# Reshaping a nanobody against a regucalcin-like protein

The target is a regucalcin-like protein, possibly a single domain, from Marmotini: MGQVEWAAWLDRDKPHNRFNDGKVDTNGRFVAGTMPEASAPGMWEPGQGSLYTLFADRSVVRQLDQLGIHNGLDWSLDHRTLYHVDSLDYSVRAYDYDVQTGGLGSGRHC

The starting binder is a 123-residue nanobody: QVQLVESGGGLAKPGGSLRLSCVATGTSSTFFAMGWYRQAPGKDRELVAEIIGRVFANYADSVKGRFTISRDDAKNAVYLQMSDLKSEDTAVYYCNILRLDDDDGRLGILLYWGQGTRVTVSS

Predicted structure:
Amino acid sequence: MGQVEWAAWLDRDKPHNRFNDGKVDTNGRFVAGTMPEASAPGMWEPGQGSLYTLFADRSVVRQLDQLGIHNGLDWSLDHRTLYHVDSLDYSVRAYDYDVQTGGLGSGRHC
Amino acid sequence: QVQLVESGGGLAKPGGSLRLSCVATGTSSTFFAMGWYRQAPGKDRELVAEIIGRVFANYADSVKGRFTISRDDAKNAVYLQMSDLKSEDTAVYYCNILRLDDDDGRLGILLYWGQGTRVTVSS
């Protein structure tokens, strides 16, 4: 069966969103962000992006919303913190990361 | 475009070995998961083995200890080493990969399937 199947359709209410960045954690979960395409050169509508986790069983969870433009995603060396860079509001946020579940806890500005 | 090229199937005797290969072409290697499914005549397709990221492997109970999945990022390839083959392993084996994609304003998590390679285990 040489074909393509949709497992999930994300951001259905936001037809101008695109994937921007993503990384796989140490347990095979894929963490990926969405963001709007520019509405005009150099202009982006704020609050349109989301962060999703895709799990091994193919389920997808929206972990965060109301994000701007993903420009960096990485874990601390012990994988207990996920760092997220938002280029639209020039912020770096750190989230507690549960290695056992892939869940995000409280976020904080750095 | 992502294309999957499967190889390595064929005829084997009980207790024998085969190595299945699947090479993904047409894009970068941002694949979330790569794996193998199989479908025997008259049965539903079932997961055999998958590897998520670089190191996280899952196996069907019926193949644990006999089959090993691995991936080679340099070749964009996933392999299934099949050992101690049994007649119940007879099936068409399908490569499967999962990636993020967008197309014309829709964001998707897409599954790509190969066309299959036949494995027959008989005396």

Numbering is sequential along each chain, not an antibody scheme. The binder's CDR3 pairs backbone to backbone with the target strand from Gln3 to Leu10 and reaches target Arg18 and Phe19. CDR1 meets target Phe30 and Leu54, while CDR2 lies against target Asn27 and Gly28 and forms a salt bridge from Glu50 to target Arg58.

All structures and rankings here are computed predictions, not laboratory measurements. Each candidate is made from, and compared with, the incumbent, the best design so far.

## D102Y and L107W

What happens with two aromatics in CDR3? The candidate ranks lower. Originally, Asp102 touches target Arg18, and Leu107 nestles among target Leu10, Asp11, Asn17, Arg18, Phe19 and Thr34. Tryptophan may overcrowd that space, but the new complex is too uncertain to read, and neither substitution is tested alone.

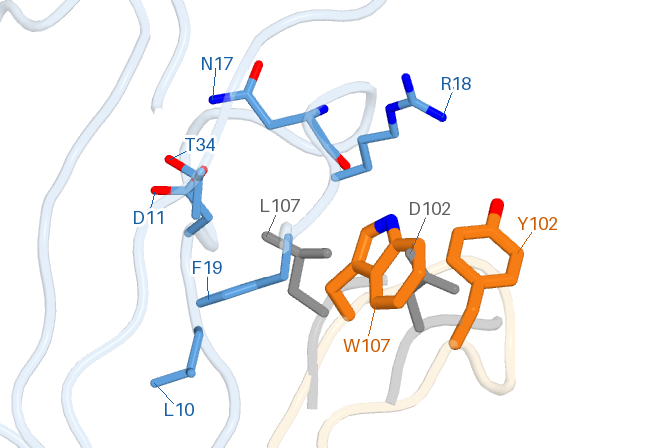
L107W and D102Y near target Leu10, Arg18 and Phe19, with old side chains gray, new ones orange and target residues blue. In every panel, a dashed line is a polar contact in that particular model; only those that persist from model to model count as bonds in the text.

## D101Y

How does tyrosine fare at CDR3 position 101? It ranks higher and becomes the incumbent. Aspartate only grazes target Phe19, whereas tyrosine rests against target Trp6. Aromatic packing plausibly outweighs Leu107's lost contact with target Asp11.

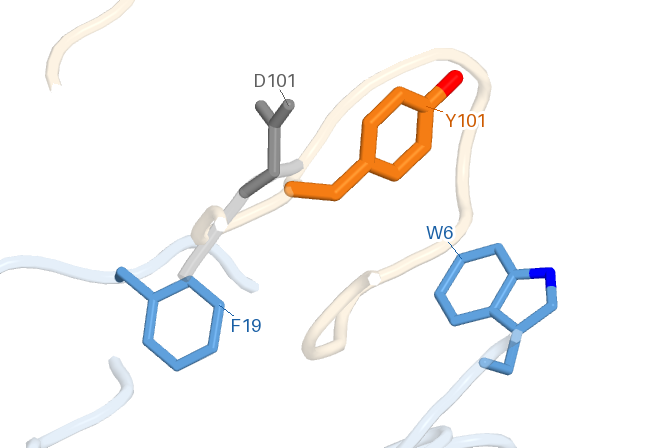
D101Y with target Trp6 and Phe19.

## D102G

What if position 102 loses its side chain? The ranking holds about level, and the incumbent stays. Asp102 touches target Arg18 and Phe19 and hydrogen-bonds to the latter's backbone. Glycine makes no lasting contact, so these interactions appear dispensable.

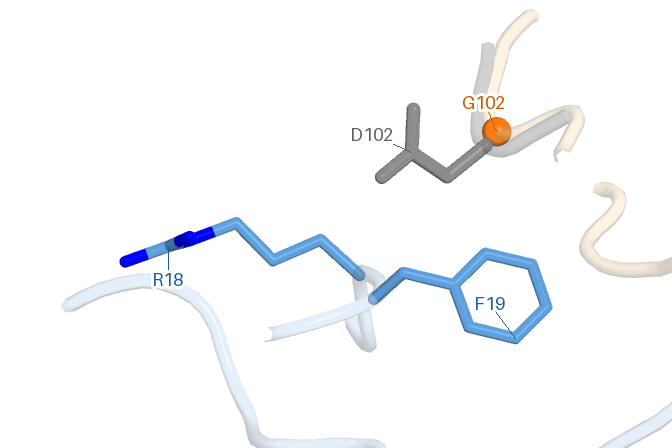
D102G with target Arg18 and Phe19.

## Y101F and G108W

How does CDR3 take phenylalanine and tryptophan? This candidate ranks far lower, with no reliable placement on the target. Y101F removes only a hydroxyl from the ring touching target Trp6. Gly108 skims target Trp6, Ala8, Trp9, Leu10 and Phe19, so a clash from tryptophan is the likelier, though unproven, cause.

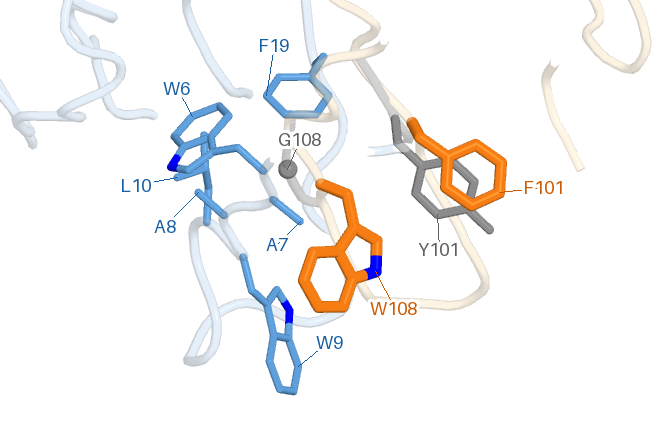
G108W and Y101F with target Trp6 to Leu10 and Phe19.

## F32I, N58R, D102E and G105H

What comes of substitutions across all three CDRs? The candidate ranks higher, and all four carry forward. Ile32 keeps phenylalanine's contacts with target Phe30 and Leu54, and Glu102 still reaches target Arg18 and the Phe19 backbone. His105, like glycine, only brushes target Pro15. Binder Arg58, replacing an asparagine without steady contact, approaches the like-charged target Arg58. These contacts do not explain the gain.

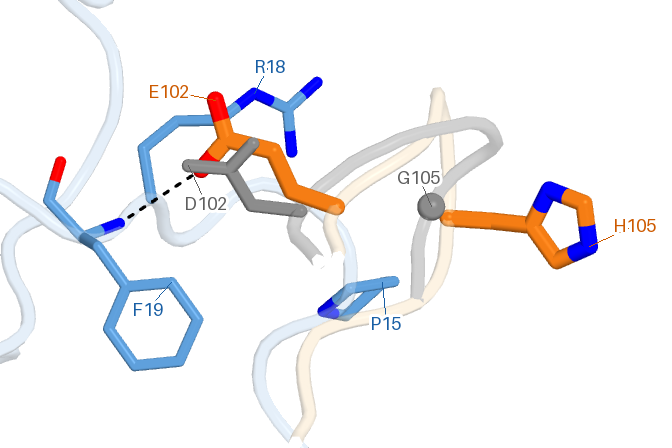
D102E and G105H with target Pro15, Arg18 and Phe19.

## D103I, L107I, I109L and L111A

Where does a set of aliphatic substitutions in CDR3 land? It ranks lower. Backbone pairing survives, and position 103 still lacks steady contact. However, Ile107 trades target Phe19 for Leu10, Leu109 trades target Ala7 and Leu10 for Ala8, and Ala111 stops packing against target Glu5. Binder Ile32 and Leu98 also leave target Leu54, suggesting a looser hydrophobic fit overall.

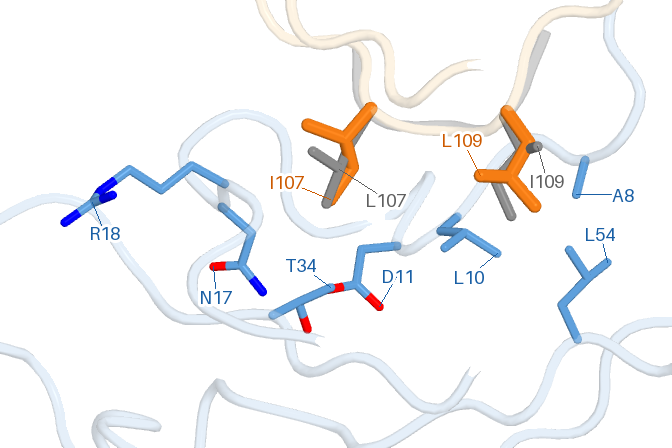
L107I and I109L with target Ala8, Leu10, Thr34 and Leu54.

## L100E

What does a charge do at CDR3 position 100? The ranking barely moves, and leucine stays. Glutamate also lies against target Phe19 and Phe30, presumably through its methylene groups. A new salt bridge between binder Glu102 and target Arg18 brings no net gain.

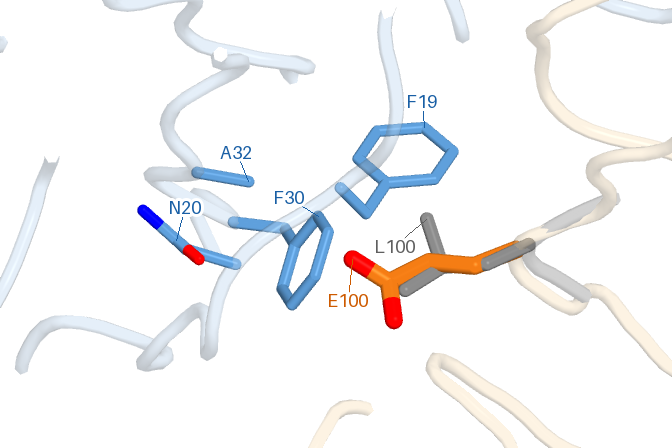
L100E with target Phe19 and Phe30.

## T30G

Does glycine at CDR1 position 30 change anything? The candidate ranks about the same and is not kept. Neither threonine nor glycine steadily touches the target, which fits the result.

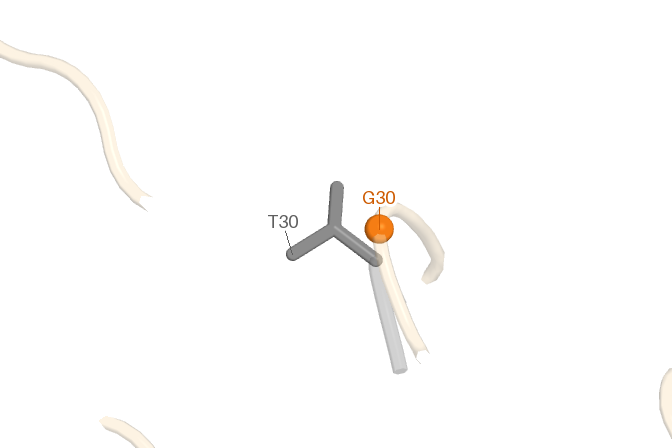
T30G, with no target residue near enough to draw.

## I52F, G53S, R106Y and L107F

How do larger or aromatic residues suit CDR2 and CDR3? Together they rank far lower. Phe52 still meets target Val24 and Gly28, Tyr106 still meets target Trp6 and Trp9, and Phe107 keeps leucine's neighbors while adding target Leu10. Position 53 loses a faint touch on target Val24, and Ile32 leaves target Leu54. Such modest shifts hardly explain the drop, though crowding or the lost positive charge might.

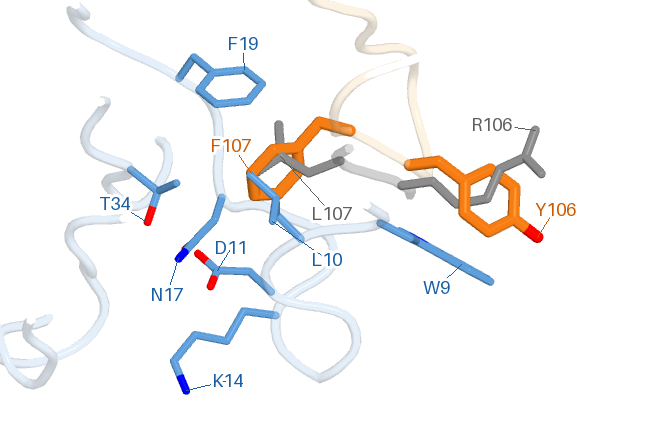
L107F and R106Y with target Trp9, Leu10, Phe19 and Thr34.

## F56G, L100N, D103H and L107G

What follows when glycine and polar residues enter CDR2 and CDR3? The result ranks far lower. Gly56 gives up the ring's contacts with target Thr26, Asn27 and Gly28. Gly107 retains only its backbone bond to target Leu10, Asn100 keeps target Phe19 but loses Phe30, and position 103 remains unengaged. Tyr101 also leaves target Trp6. The combined loss of packing is the probable cause.

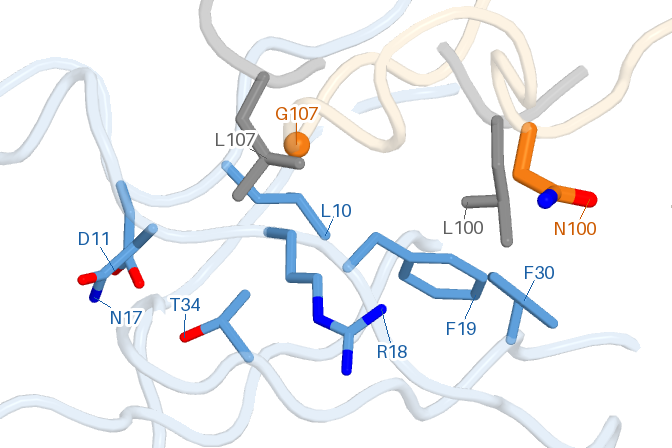
L107G and L100N with target Leu10, Phe19, Phe30 and Thr34.

## A33S and I52V

How do small changes in CDR1 and CDR2 compare? They rank higher, giving a new incumbent. Ser33, like alanine, just grazes target Arg58, while Val52 keeps target Val24 and releases Gly28. The close approach between binder Arg58 and target Arg58 disappears, which may ease repulsion, although neither substitution can be credited alone.

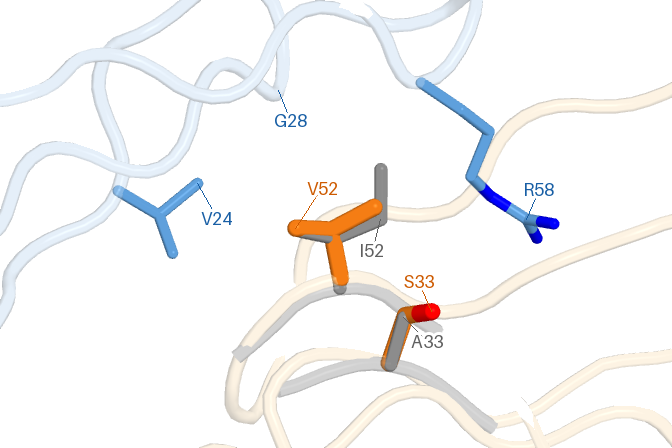
I52V and A33S with target Val24, Gly28 and Arg58.

## L98V and L110V

What if two CDR3 leucines shrink to valine? The candidate ranks about level, so both leucines remain. Position 98 largely withdraws from target Arg58, and position 110 keeps target Trp6 but loses Val4. Binder Ile109 picks up target Leu10 and Leu54, perhaps compensating.

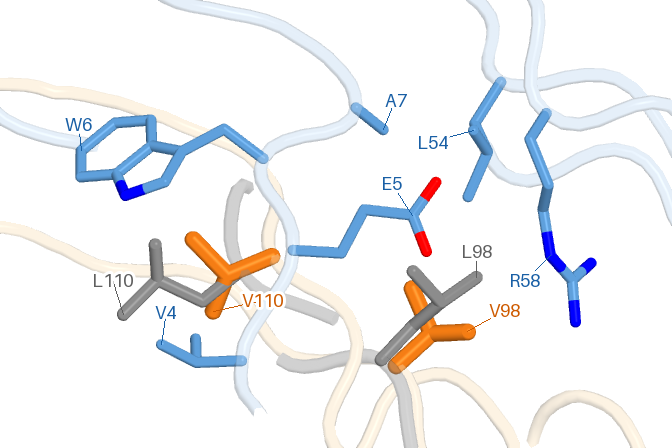
L110V and L98V with target Val4, Trp6, Leu54 and Arg58.

## R106F and L111K

What does relocating a positive charge within CDR3 do? The pair ranks lower, despite a new salt bridge from Lys111 to target Glu5. Phe106 touches target Trp6 and Trp9 as arginine does, but cannot offer their rings a cation. That loss could matter, as could the vanished backbone hydrogen bond from binder Asp103 to target Arg18.

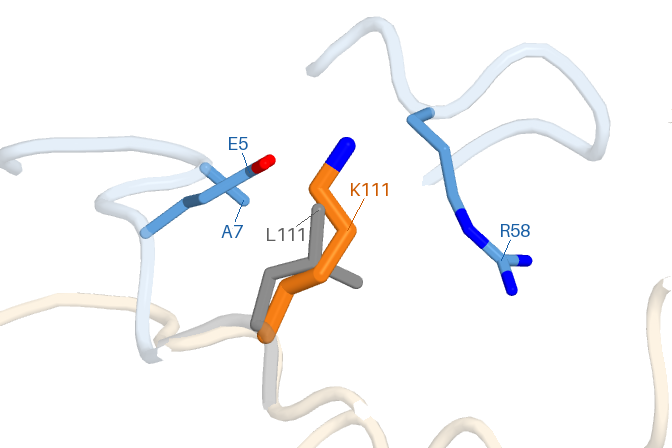
L111K with target Glu5, Ala7 and Arg58.

## V52Y

How does tyrosine fare at CDR2 position 52? It ranks lower. Valine sits against target Val24, whereas tyrosine touches target Gly28 instead. The ring may be too large to settle where valine does.

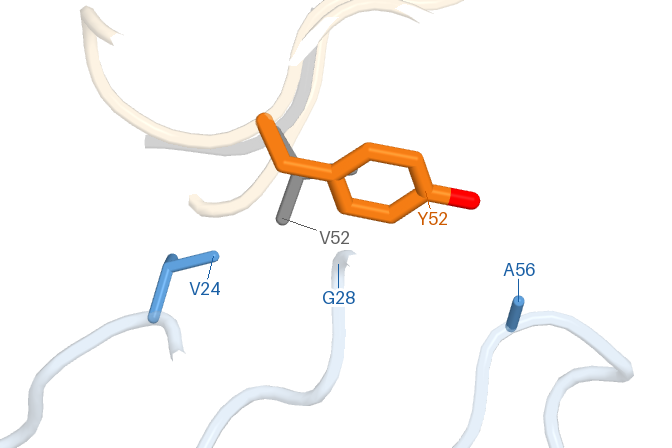
V52Y with target Val24, Gly28 and Ala56.

## R106K

Can lysine stand in for arginine at position 106? The two rank about equally, and arginine stays. Lysine keeps the contacts with target Trp6 and Trp9, consistent with either long, positive side chain suiting these rings.

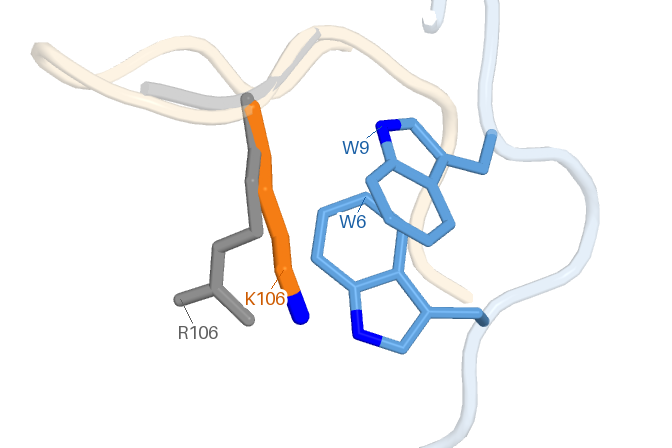
R106K with target Trp6 and Trp9.

## S33A and H105R

What happens when alanine returns to CDR1 and arginine enters CDR3? The ranking is essentially unchanged, as is the incumbent. Positions 33 and 105 still only brush target Arg58 and Pro15, respectively. Binder and target Arg58 draw close again without evident penalty, weakening repulsion as an explanation for the earlier gain.

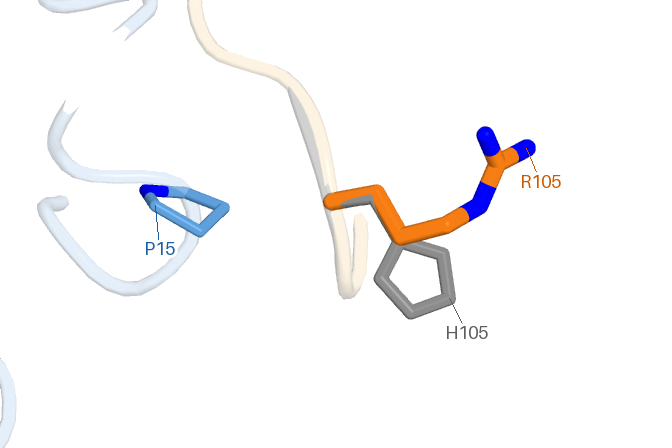
H105R with target Pro15.

## L98V

What does valine at position 98 do alone? It ranks about even and is not adopted. Leucine's packing against target Arg58 fades to a light touch, while Ile109 again gains target Leu10 and Leu54. Both this substitution and L110V therefore seem tolerated.

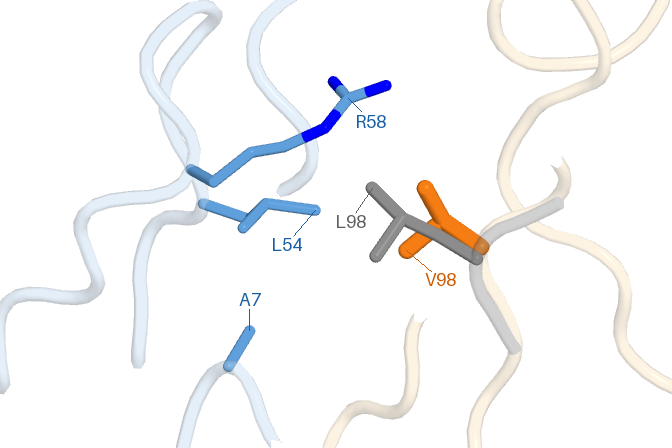
L98V with target Ala7, Leu54 and Arg58.

## What this target wants

The best design carries F32I, A33S, I52V, N58R, D101Y, D102E and G105H, and ranks far higher than the start, with a confidently predicted interface: QVQLVESGGGLAKPGGSLRLSCVATGTSSTFISMGWYRQAPGKDRELVAEIVGRVFARYADSVKGRFTISRDDAKNAVYLQMSDLKSEDTAVYYCNILRLYEDDHRLGILLYWGQGTRVTVSS

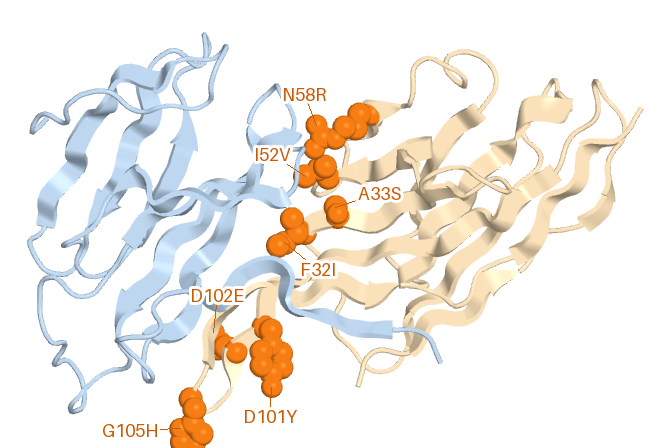
The final complex, with the target pale blue, the binder pale orange and substituted side chains as orange spheres.

The predictions favor keeping the backbone pairing of binder residues 107, 109, 111 and 113 with the target strand from Gln3 to Leu10. Around it, they favor tyrosine at 101 against target Trp6, arginine or lysine at 106 against target Trp6 and Trp9, and leucine at 107 beside target Phe19 and Thr34.

Elsewhere, the favored design places a small aliphatic residue at 52 on target Val24, isoleucine at 32 on target Phe30 and Leu54, and phenylalanine at 56 along target Thr26 to Gly28. Binder Tyr37, Glu50 and Asn96 give target Arg58 polar partners. Positions 30, 98, 100, 102 and 105 tolerate the changes tried singly or in small groups, apart from the inconclusive D102Y.

The predictions argue against tyrosine at 52. They also discourage aromatics at 106, 107 or 108 and glycine at 56 or 107, although that evidence comes only from combined substitutions.